# Nanobody design against an ArsR/SmtB family metalloregulator

The target is an ArsR/SmtB family metalloregulator transcription factor from Actinomycetes.

Target sequence: MAMDRLCVSADIAAGVSPAAALFHSLGDETRLRIVQRLSRGEARVVDLTTELGLAQSTVSKHLACLRGCGLVDYRAEGRQSFYALTRPELMDLLASAEHLLAATGHDVTLRPAGEMR

Starting nanobody, numbered sequentially along the chain: EVQLLESGGGLVQAGDSLRLSCAASGRTYYDYSMGWFRQAPGKEREFVAAISLSDGSTYYADSVKGRFTISRDNAKNTVYLQMNSLKPEDTAIYYCAALFQRHRHFVRDEKFYYYWGQGTQVTVSS

Modelled complex:
């Protein structure tokens, strides 16, 4: 069962509610920083806490939200869990957001510099 | 985006060899791994082999270890799958795929591969 309280309930009726849940899950600065980091490759929780300067409980909470919305998943290897983005569509969405922000006067990088600008 | 084109499939006898090629083109600014998956009729698609384009590390399914070898030619942006000692159970459509995130823990999981070729048929007669 998805973690409904973190990412808006998945049991909301059809229509635009799933889109609202998606944008809600991405509309948090900390979650965006996690997504941005995961766009460069897999990471453990400890990698995210170290690189982003966040408490483990905070990172774990946001990862659970992203997983509940289907945007990340993990694989266990021994005692470690490695998280990665699951959807190529998310990378396209982030690129479109960058273009929209640029058109409205904001120069924001949401994806790694590996794409042409 | 990355465009993938497989070639080299065909009909062979058990014990024969085939070499599959996967040529990649398009934007490739991200580091990624390239892999091969296969799907036999009526079965789910399964991992075969992968190679990391950042460090050359290779990965194989247990069922093909020692018989299949994945390699790359960076100058041609092409990945190869050398398939030796082919068995009838190797019969499948073979798909080339790319995972643009560098990491060894996800190379076996098809849900993390963003780009896929159209597949090439390999048929091994008994």
């Amino acid at each position: 069962m998805a973690m409904d309280r973190l990412c808006v309930s998945a049991d909301i009726a059809a229509g635009v509610s799933p889109a609202a849940a998606l944008f809600h899950s991405l509309g948090d600065e900390t979650r965006l920083r996690i997504v941005q980091r995961l766009s460069r490759g897999e990471a453990r929780v400890v990698d995210l806490t170290t690189e982003l300067g966040l408490a483990q409980s905070t990172v774990s909470k946001h990862l659970a939200c992203l997983r509940g919305c289907g945007l990340v998943d993990y694989r266990a290897e021994g005692r470690q869990s490695f998280y990665a983005l699951t959807r190529p569509e998310l990378m396209d969405l982030l690129a479109s957001a960058e273009h929209l922000l640029a058109a409205t006067g904001h120069d924001v990088t949401l994806r790694p510099a590996g794409e042409m600008r | 985006e990355v465009q993938l084109l497989e070639s080299g499939g065909g009909l062979v006898q058990a014990g024969d060899s085939l070499r599959l090629s996967c040529a990649a083109s398009g934007r490739t600014y991200y580091d990624y791994s390239m892999g091969w998956f296969r799907q036999a009729p009526g079965k789910e698609r399964e991992f075969v082999a992968a190679i990391s384009l950042s460090d050359g590390s290779t990965y194989y399914a247990d069922s093909v270890k020692g018989r299949f070898t994945i390699s790359r030619d960076n100058a041609k942006n092409t990945v190869y799958l050398q398939m030796n000692s082919l068995k009838p159970e190797d019969t499948a459509i073979y798909y080339c795929a790319a995972l643009f995130q560098r990491h060894r823990h996800f190379v076996r999981d098809e849900k993390f591969y963003y780009y896929w070729g159209q597949g090439t048929q390999v048929t091994v007669s008994s």

All structures and binding effects described here come from computation, and none has been measured.

## CDR3 and the target's folded core

The first mutant is Q101W/H103A/F112I/Y114K. In the starting binder, Gln101 hydrogen-bonds to the backbone of target Leu38, His103 rests on Gly41, Phe112 on Asp73 and Thr86, and Tyr114 on Arg87 and Pro88. Introduced into the binder, these edits greatly improve predicted affinity, and the mutant becomes the parent sequence.

Trp101 covers target Gly41, Pro88 and Met91 and hydrogen-bonds to the Leu85 backbone. Ala103 makes little contact, Ile112 keeps Thr86, and Lys114 keeps Pro88 while forming a salt bridge with Asp92. CDR1 also gains backbone hydrogen bonds to the target's C-terminal tail. Nonpolar packing and charge pairing plausibly help, although no single edit can be credited.

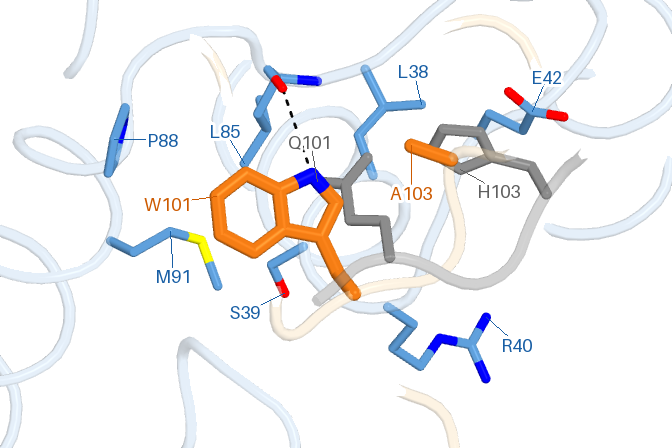
Q101W/H103A near target Leu38, Leu85, Pro88 and Met91, with old side chains gray, new ones orange and target residues blue. The close-ups each come from a single predicted structure, whose polar contacts are dashed; the discussion ignores those that don't recur across predictions.

Y30E/H105F alters both CDR1 and CDR3. Binder Tyr30 bonds to the backbone of target Glu115 and lies against Met116 and Arg117, while His105 hydrogen-bonds to Glu42 and Glu77 and packs against Arg75 and Phe82. Once these edits are made, the predicted interaction is severely undermined. The mutant cannot be placed reliably on the target. Phenylalanine lacks histidine's hydrogen-bonding nitrogens, and glutamate lacks tyrosine's ring, so either loss could be responsible.

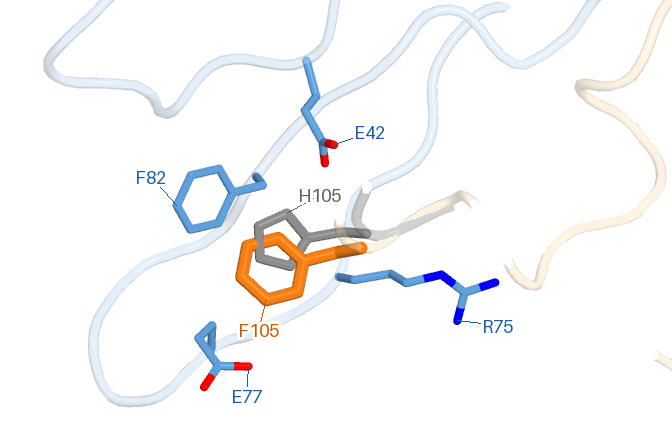
H105F beside target Glu42, Arg75, Glu77 and Phe82.

## CDR1 and the flanks of CDR3

In T28I/A103N, the binder exchanges Thr28, whose backbone bonds to that of target Arg117, and Ala103, which grazes Glu42 and Ala84. The computed verdict is a regression from the parent sequence. Ile28 only brushes the tail. Asn103 gains a hydrogen bond to the Glu42 backbone, but Trp101 loses its bond to Leu85, suggesting that a larger residue at 103 may shift its neighbours.

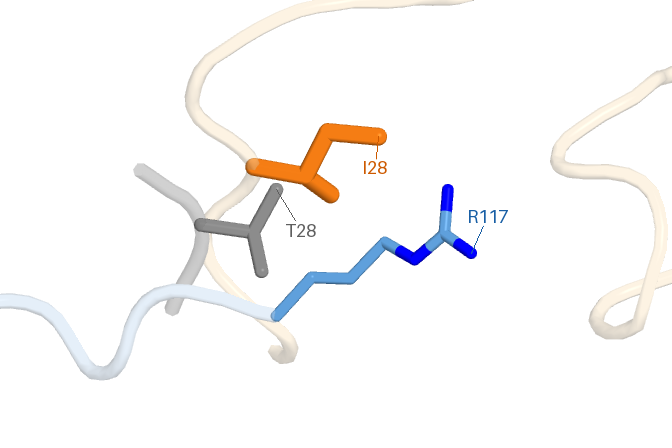
T28I beside target Arg117.

Y29D/K111F replaces binder Tyr29, which hydrogen-bonds to target Arg111 and packs against Glu115 and Met116, and binder Lys111, which rests on Thr86. This mutant's predicted binding is weaker than that of the parent sequence. Phe111 still meets Thr86, but Asp29 scarcely reaches Arg117, and binder residues 27, 28 and 30 lose tail contacts. The loosening of CDR1 may contribute, though the two edits cannot be separated.

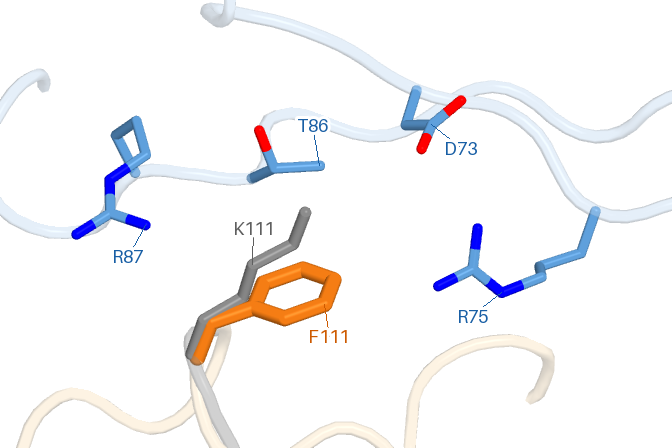
K111F near target Asp73, Arg75, Thr86 and Arg87.

R27D/Y29D/A103H/R104H changes Tyr29 and Ala103 along with two binder arginines. Arg27 lies on target Met116, near the like-charged Arg111, and Arg104 forms a salt bridge with Glu77. If these edits are made, the binder is expected to bind far worse.

Asp27 finds no lasting partner, and the backbone bonds to the tail move from binder residues 28 and 30 to 29 and 31. His103 packs against target Gly41 and Ala84, while His104 bonds through its backbone to Glu42. Added bulk at 103 and the lost charge pair are both possible causes.

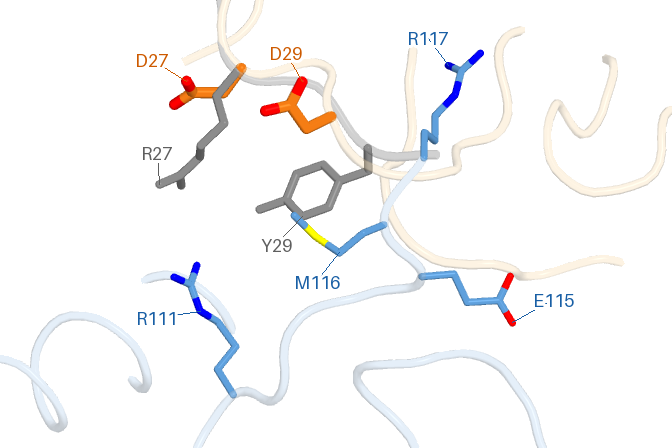
R27D/Y29D near target Arg111, Glu115, Met116 and Arg117.

## CDR3 packing and the surrounding loops

The binder is next changed by W101L/I112L, removing the indole that spans target Gly41, Pro88 and Met91 and the isoleucine on Thr86. What follows for predicted binding is essentially no net effect, so the parent sequence stays. Leu112 keeps Thr86 and Leu101 retains only Gly41, but binder Phe100 now packs against Leu85, Arg87 and Pro88. This neighbouring ring may compensate for tryptophan, even as CDR1 sheds some tail contacts.

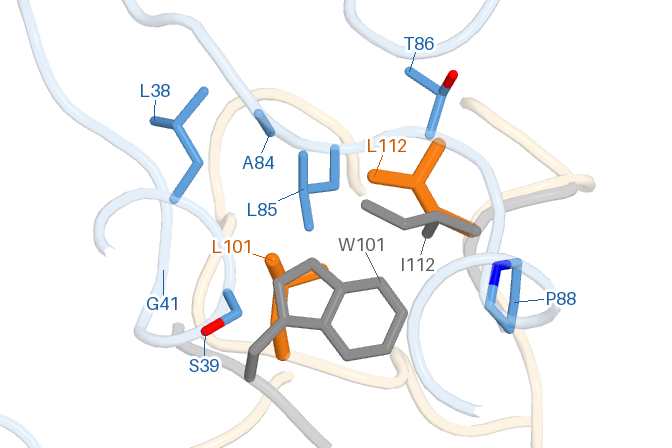
W101L/I112L near target Gly41, Leu85, Thr86 and Pro88.

R27F/D31R/A103N/K114N combines edits at binder Arg27, on target Met116; Asp31, which has no stable partner; the lightly touching Ala103; and Lys114, paired with Asp92. Together they severely compromise predicted affinity. No dependable binding pose emerges, so contacts cannot explain the result. Chemically, the mutant gives up a salt bridge and again enlarges position 103.

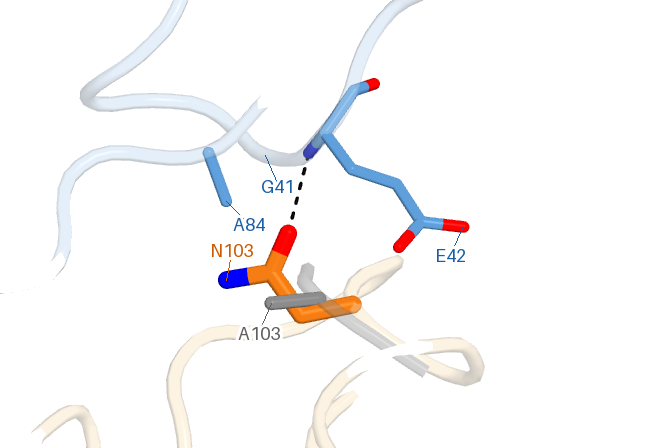
A103N near target Gly41, Glu42 and Ala84.

R27S/T28L replaces binder Arg27, with its packing on target Met116, and Thr28, with its backbone bond to Arg117. With both edits made, the modelled interaction is about as strong as in the parent sequence, which is retained. Ser27 and Leu28 merely skim the tail, and Tyr30 loses its contact with Arg117. The original contacts seem dispensable, or their loss is offset by removing a positive charge near target Arg111.

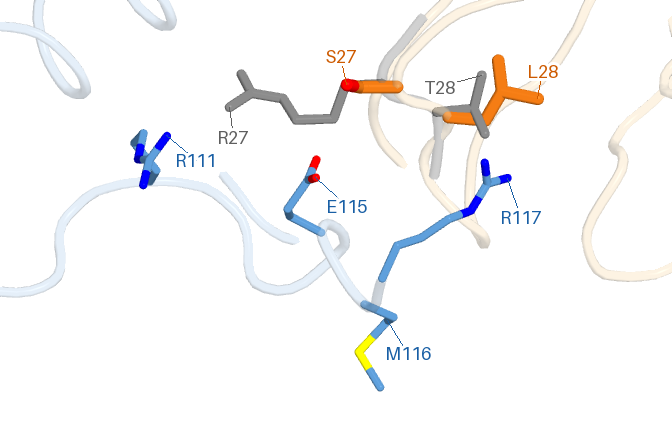
R27S/T28L near target Arg111, Glu115, Met116 and Arg117.

R102H/A103R edits adjacent binder residues: Arg102 shares a backbone hydrogen bond with target Glu42, and Ala103 sits lightly against Glu42 and Ala84. The prediction is a large regression from the parent sequence. The mutant has no trustworthy pose. A long arginine may be hard to fit where the two backbones approach closely, consistent with the other enlargements at 103, but R102H could also contribute.

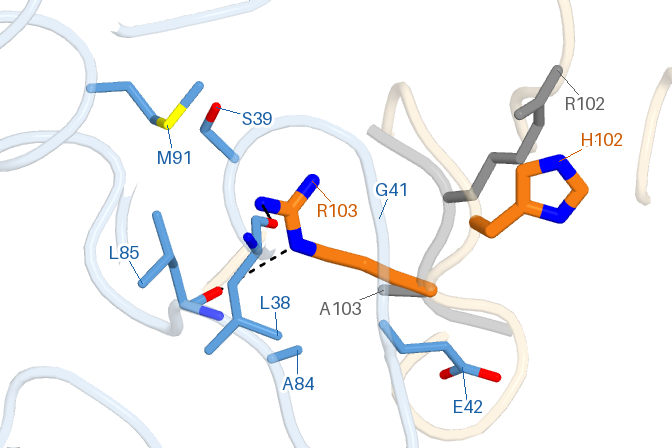
R102H/A103R near target Gly41, Glu42, Ala84 and Leu85.

Y30N/Y32R/F106Y/K111R involves binder Tyr30 on the tail, Tyr32 with no regular contact, Lys111 on target Thr86, and Phe106. That phenylalanine lies across the target's strands, touching Asp73, Tyr74, Arg75, Tyr83, Ala84 and nearby Thr86. Binding of this mutant is computed to be much weaker than that of the parent sequence. Its position on the target is unresolved. An added hydroxyl may fit poorly in the closely packed site at 106, and the ring at 30 is again missing, but neither effect is isolated.

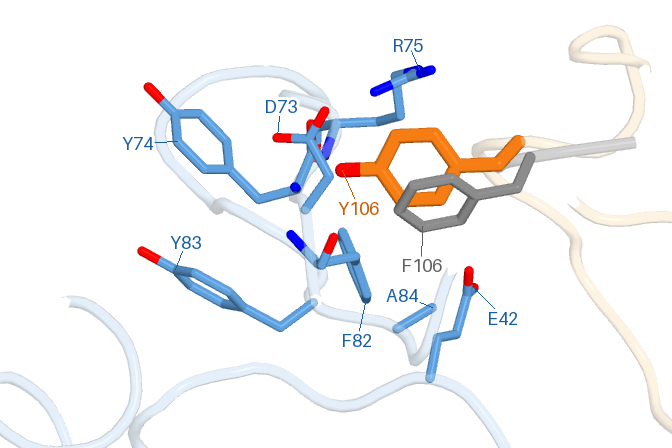
F106Y, with the mutant overlaid on the parent sequence's pose, among target Asp73, Tyr74, Arg75, Tyr83 and Ala84.

## The target's C-terminal tail

Y29N/D31I replaces binder Tyr29, which contacts target Arg111, Glu115 and Met116, and the unpartnered Asp31. If this pair is introduced, the binder is predicted to bind better, and the mutant becomes the parent sequence.

Asn29 packs against Met116, and both new residues hydrogen-bond to Arg117 through their backbones. The earlier backbone bonds from binder residues 28 and 30 disappear. The side chains probably act indirectly, by changing how CDR1 lies along the tail. A similar shift accompanies R27D/Y29D/A103H/R104H, so that shift alone does not ensure a gain.

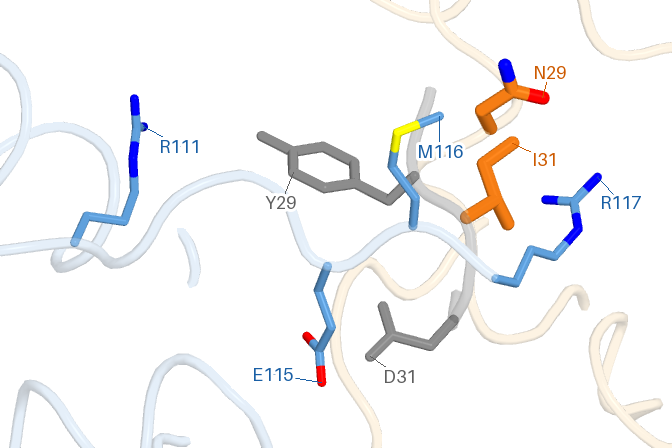
Y29N/D31I near target Arg111, Glu115, Met116 and Arg117.

The binder is then changed by N29D/D109L. Asn29 holds target Met116 and Arg117 as just described, and Asp109 forms a salt bridge with Arg75. What follows for predicted binding is enhancement, and this mutant is carried forward as the parent sequence.

Asp29 keeps the Met116 packing and a backbone bond to Arg117, whose positive charge may suit it. Leu109 trades the salt bridge for packing on Thr86, possibly a useful exchange because exposed charge pairs often contribute little. Both earlier Asp29 mutants fare worse than their parent sequence, so any benefit from aspartate seems to depend on the accompanying residues.

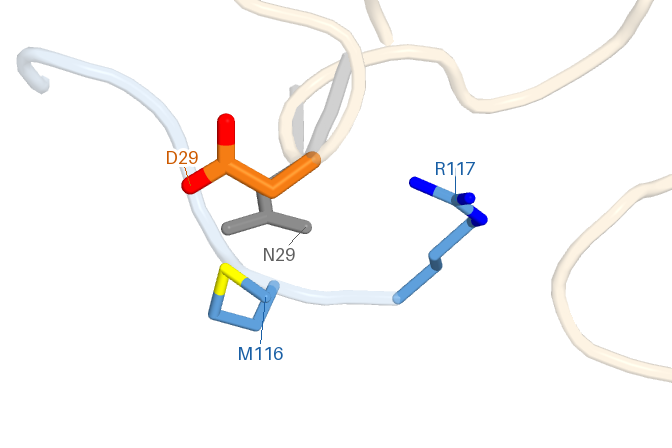
N29D beside target Met116 and Arg117.

D29G/L53I removes the Asp29 side chain from target Met116 and changes CDR2 Leu53, which leans on Arg117. With these edits, predicted affinity is roughly conserved, and the parent sequence is kept. Gly29 makes only glancing contact, Ile53 has no consistent partner, and binder Thr28 and Ile31 lose their bonds to Arg117. The contacts do not explain the tie, unless those with Arg117 are worth little.

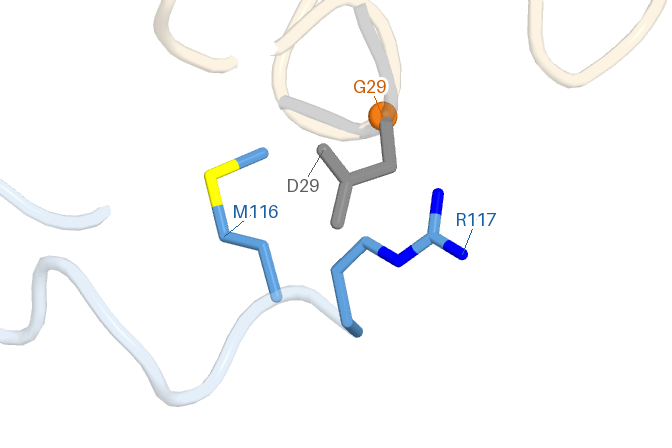
D29G beside target Met116 and Arg117.

D29Y/R104H changes Asp29 on the tail and binder Arg104, whose backbone now bonds to target Glu42. Once the edits are made, the predicted interaction is weakened. His104 preserves that bond, but Tyr29 does not settle on the target, and binder residues 28, 31 and 53 release Arg117. D29G/L53I tolerates similar losses, so the cost may instead lie in tyrosine's bulk or in reduced positive charge near acidic Glu42 and Glu77.

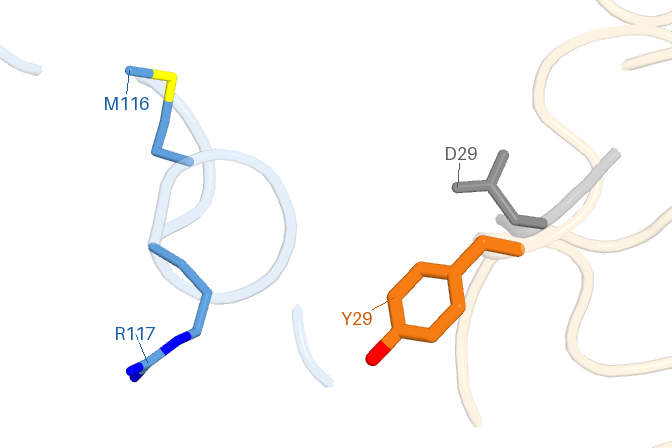
D29Y beside target Met116 and Arg117.

D29Y/Y30S/W101V/K114Y alters binder Asp29 and Tyr30, both on target Met116; Trp101, on Leu85, Pro88 and Met91; and Lys114, paired with Asp92. Against the parent sequence, this mutant is a predicted regression.

Tyr29 and Ser30 barely reach the tail, and the other Arg117 contacts vanish again. Val101 packs only against Gly41, without the extra Phe100 packing seen alongside Leu101. Tyr114 keeps Pro88 and contacts Asp92, but a hydrogen bond replaces the salt bridge. The loss may be spread over several sites.

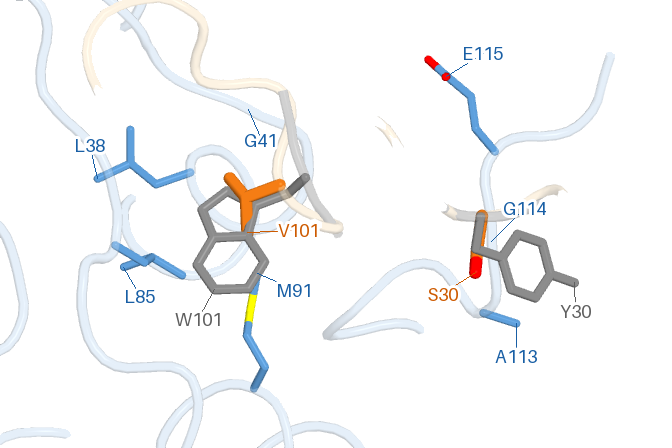
Y30S/W101V near target Gly41, Leu85, Met91, Gly114 and Glu115.

## What the predictions favor

The best design overall is the N29D/D109L mutant, carrying Y29D/D31I/Q101W/H103A/D109L/F112I/Y114K relative to the start. It is predicted to bind far better than the starting nanobody, with moderate confidence in the modelled interface.

Its sequence is: EVQLLESGGGLVQAGDSLRLSCAASGRTDYIYSMGWFRQAPGKEREFVAAISLSDGSTYYADSVKGRFTISRDNAKNTVYLQMNSLKPEDTAIYYCAALFWRARHFVRLEKIYKYWGQGTQVTVSS

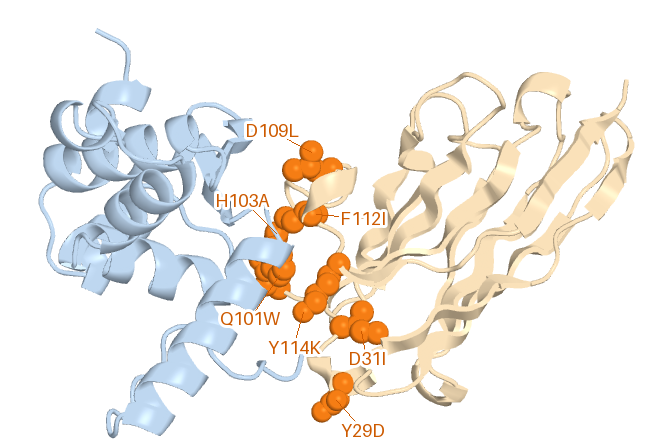
The whole complex, with the target pale blue, the binder pale orange and side chains that differ from the start shown as orange spheres.

Every mutant combines edits, so preferences at single positions remain inferences. The predictions favor an interface carried mainly by CDR3, with hydrogen-bonding His105 between target Glu42 and Glu77 and Phe106 across the strands. Target Leu85, Pro88 and Met91 suit broad nonpolar cover, supplied by Trp101 or partly by Phe100 when 101 is leucine. They also favor aliphatic residues at binder positions 109 and 112 against Thr86, Lys114 opposite Asp92, alanine at 103 and the original arginines at 102 and 104.

Along the target's tail, the preferred arrangement is binder Tyr30 on Met116, Ile31 bonding through its backbone to Arg117, and a small residue at 29, although the individual Arg117 contacts appear expendable. The predictions argue against enlarging 103, replacing Tyr30 with a small or acidic polar residue, restoring tyrosine at 29 beside Ile31, or disturbing His105 and Phe106.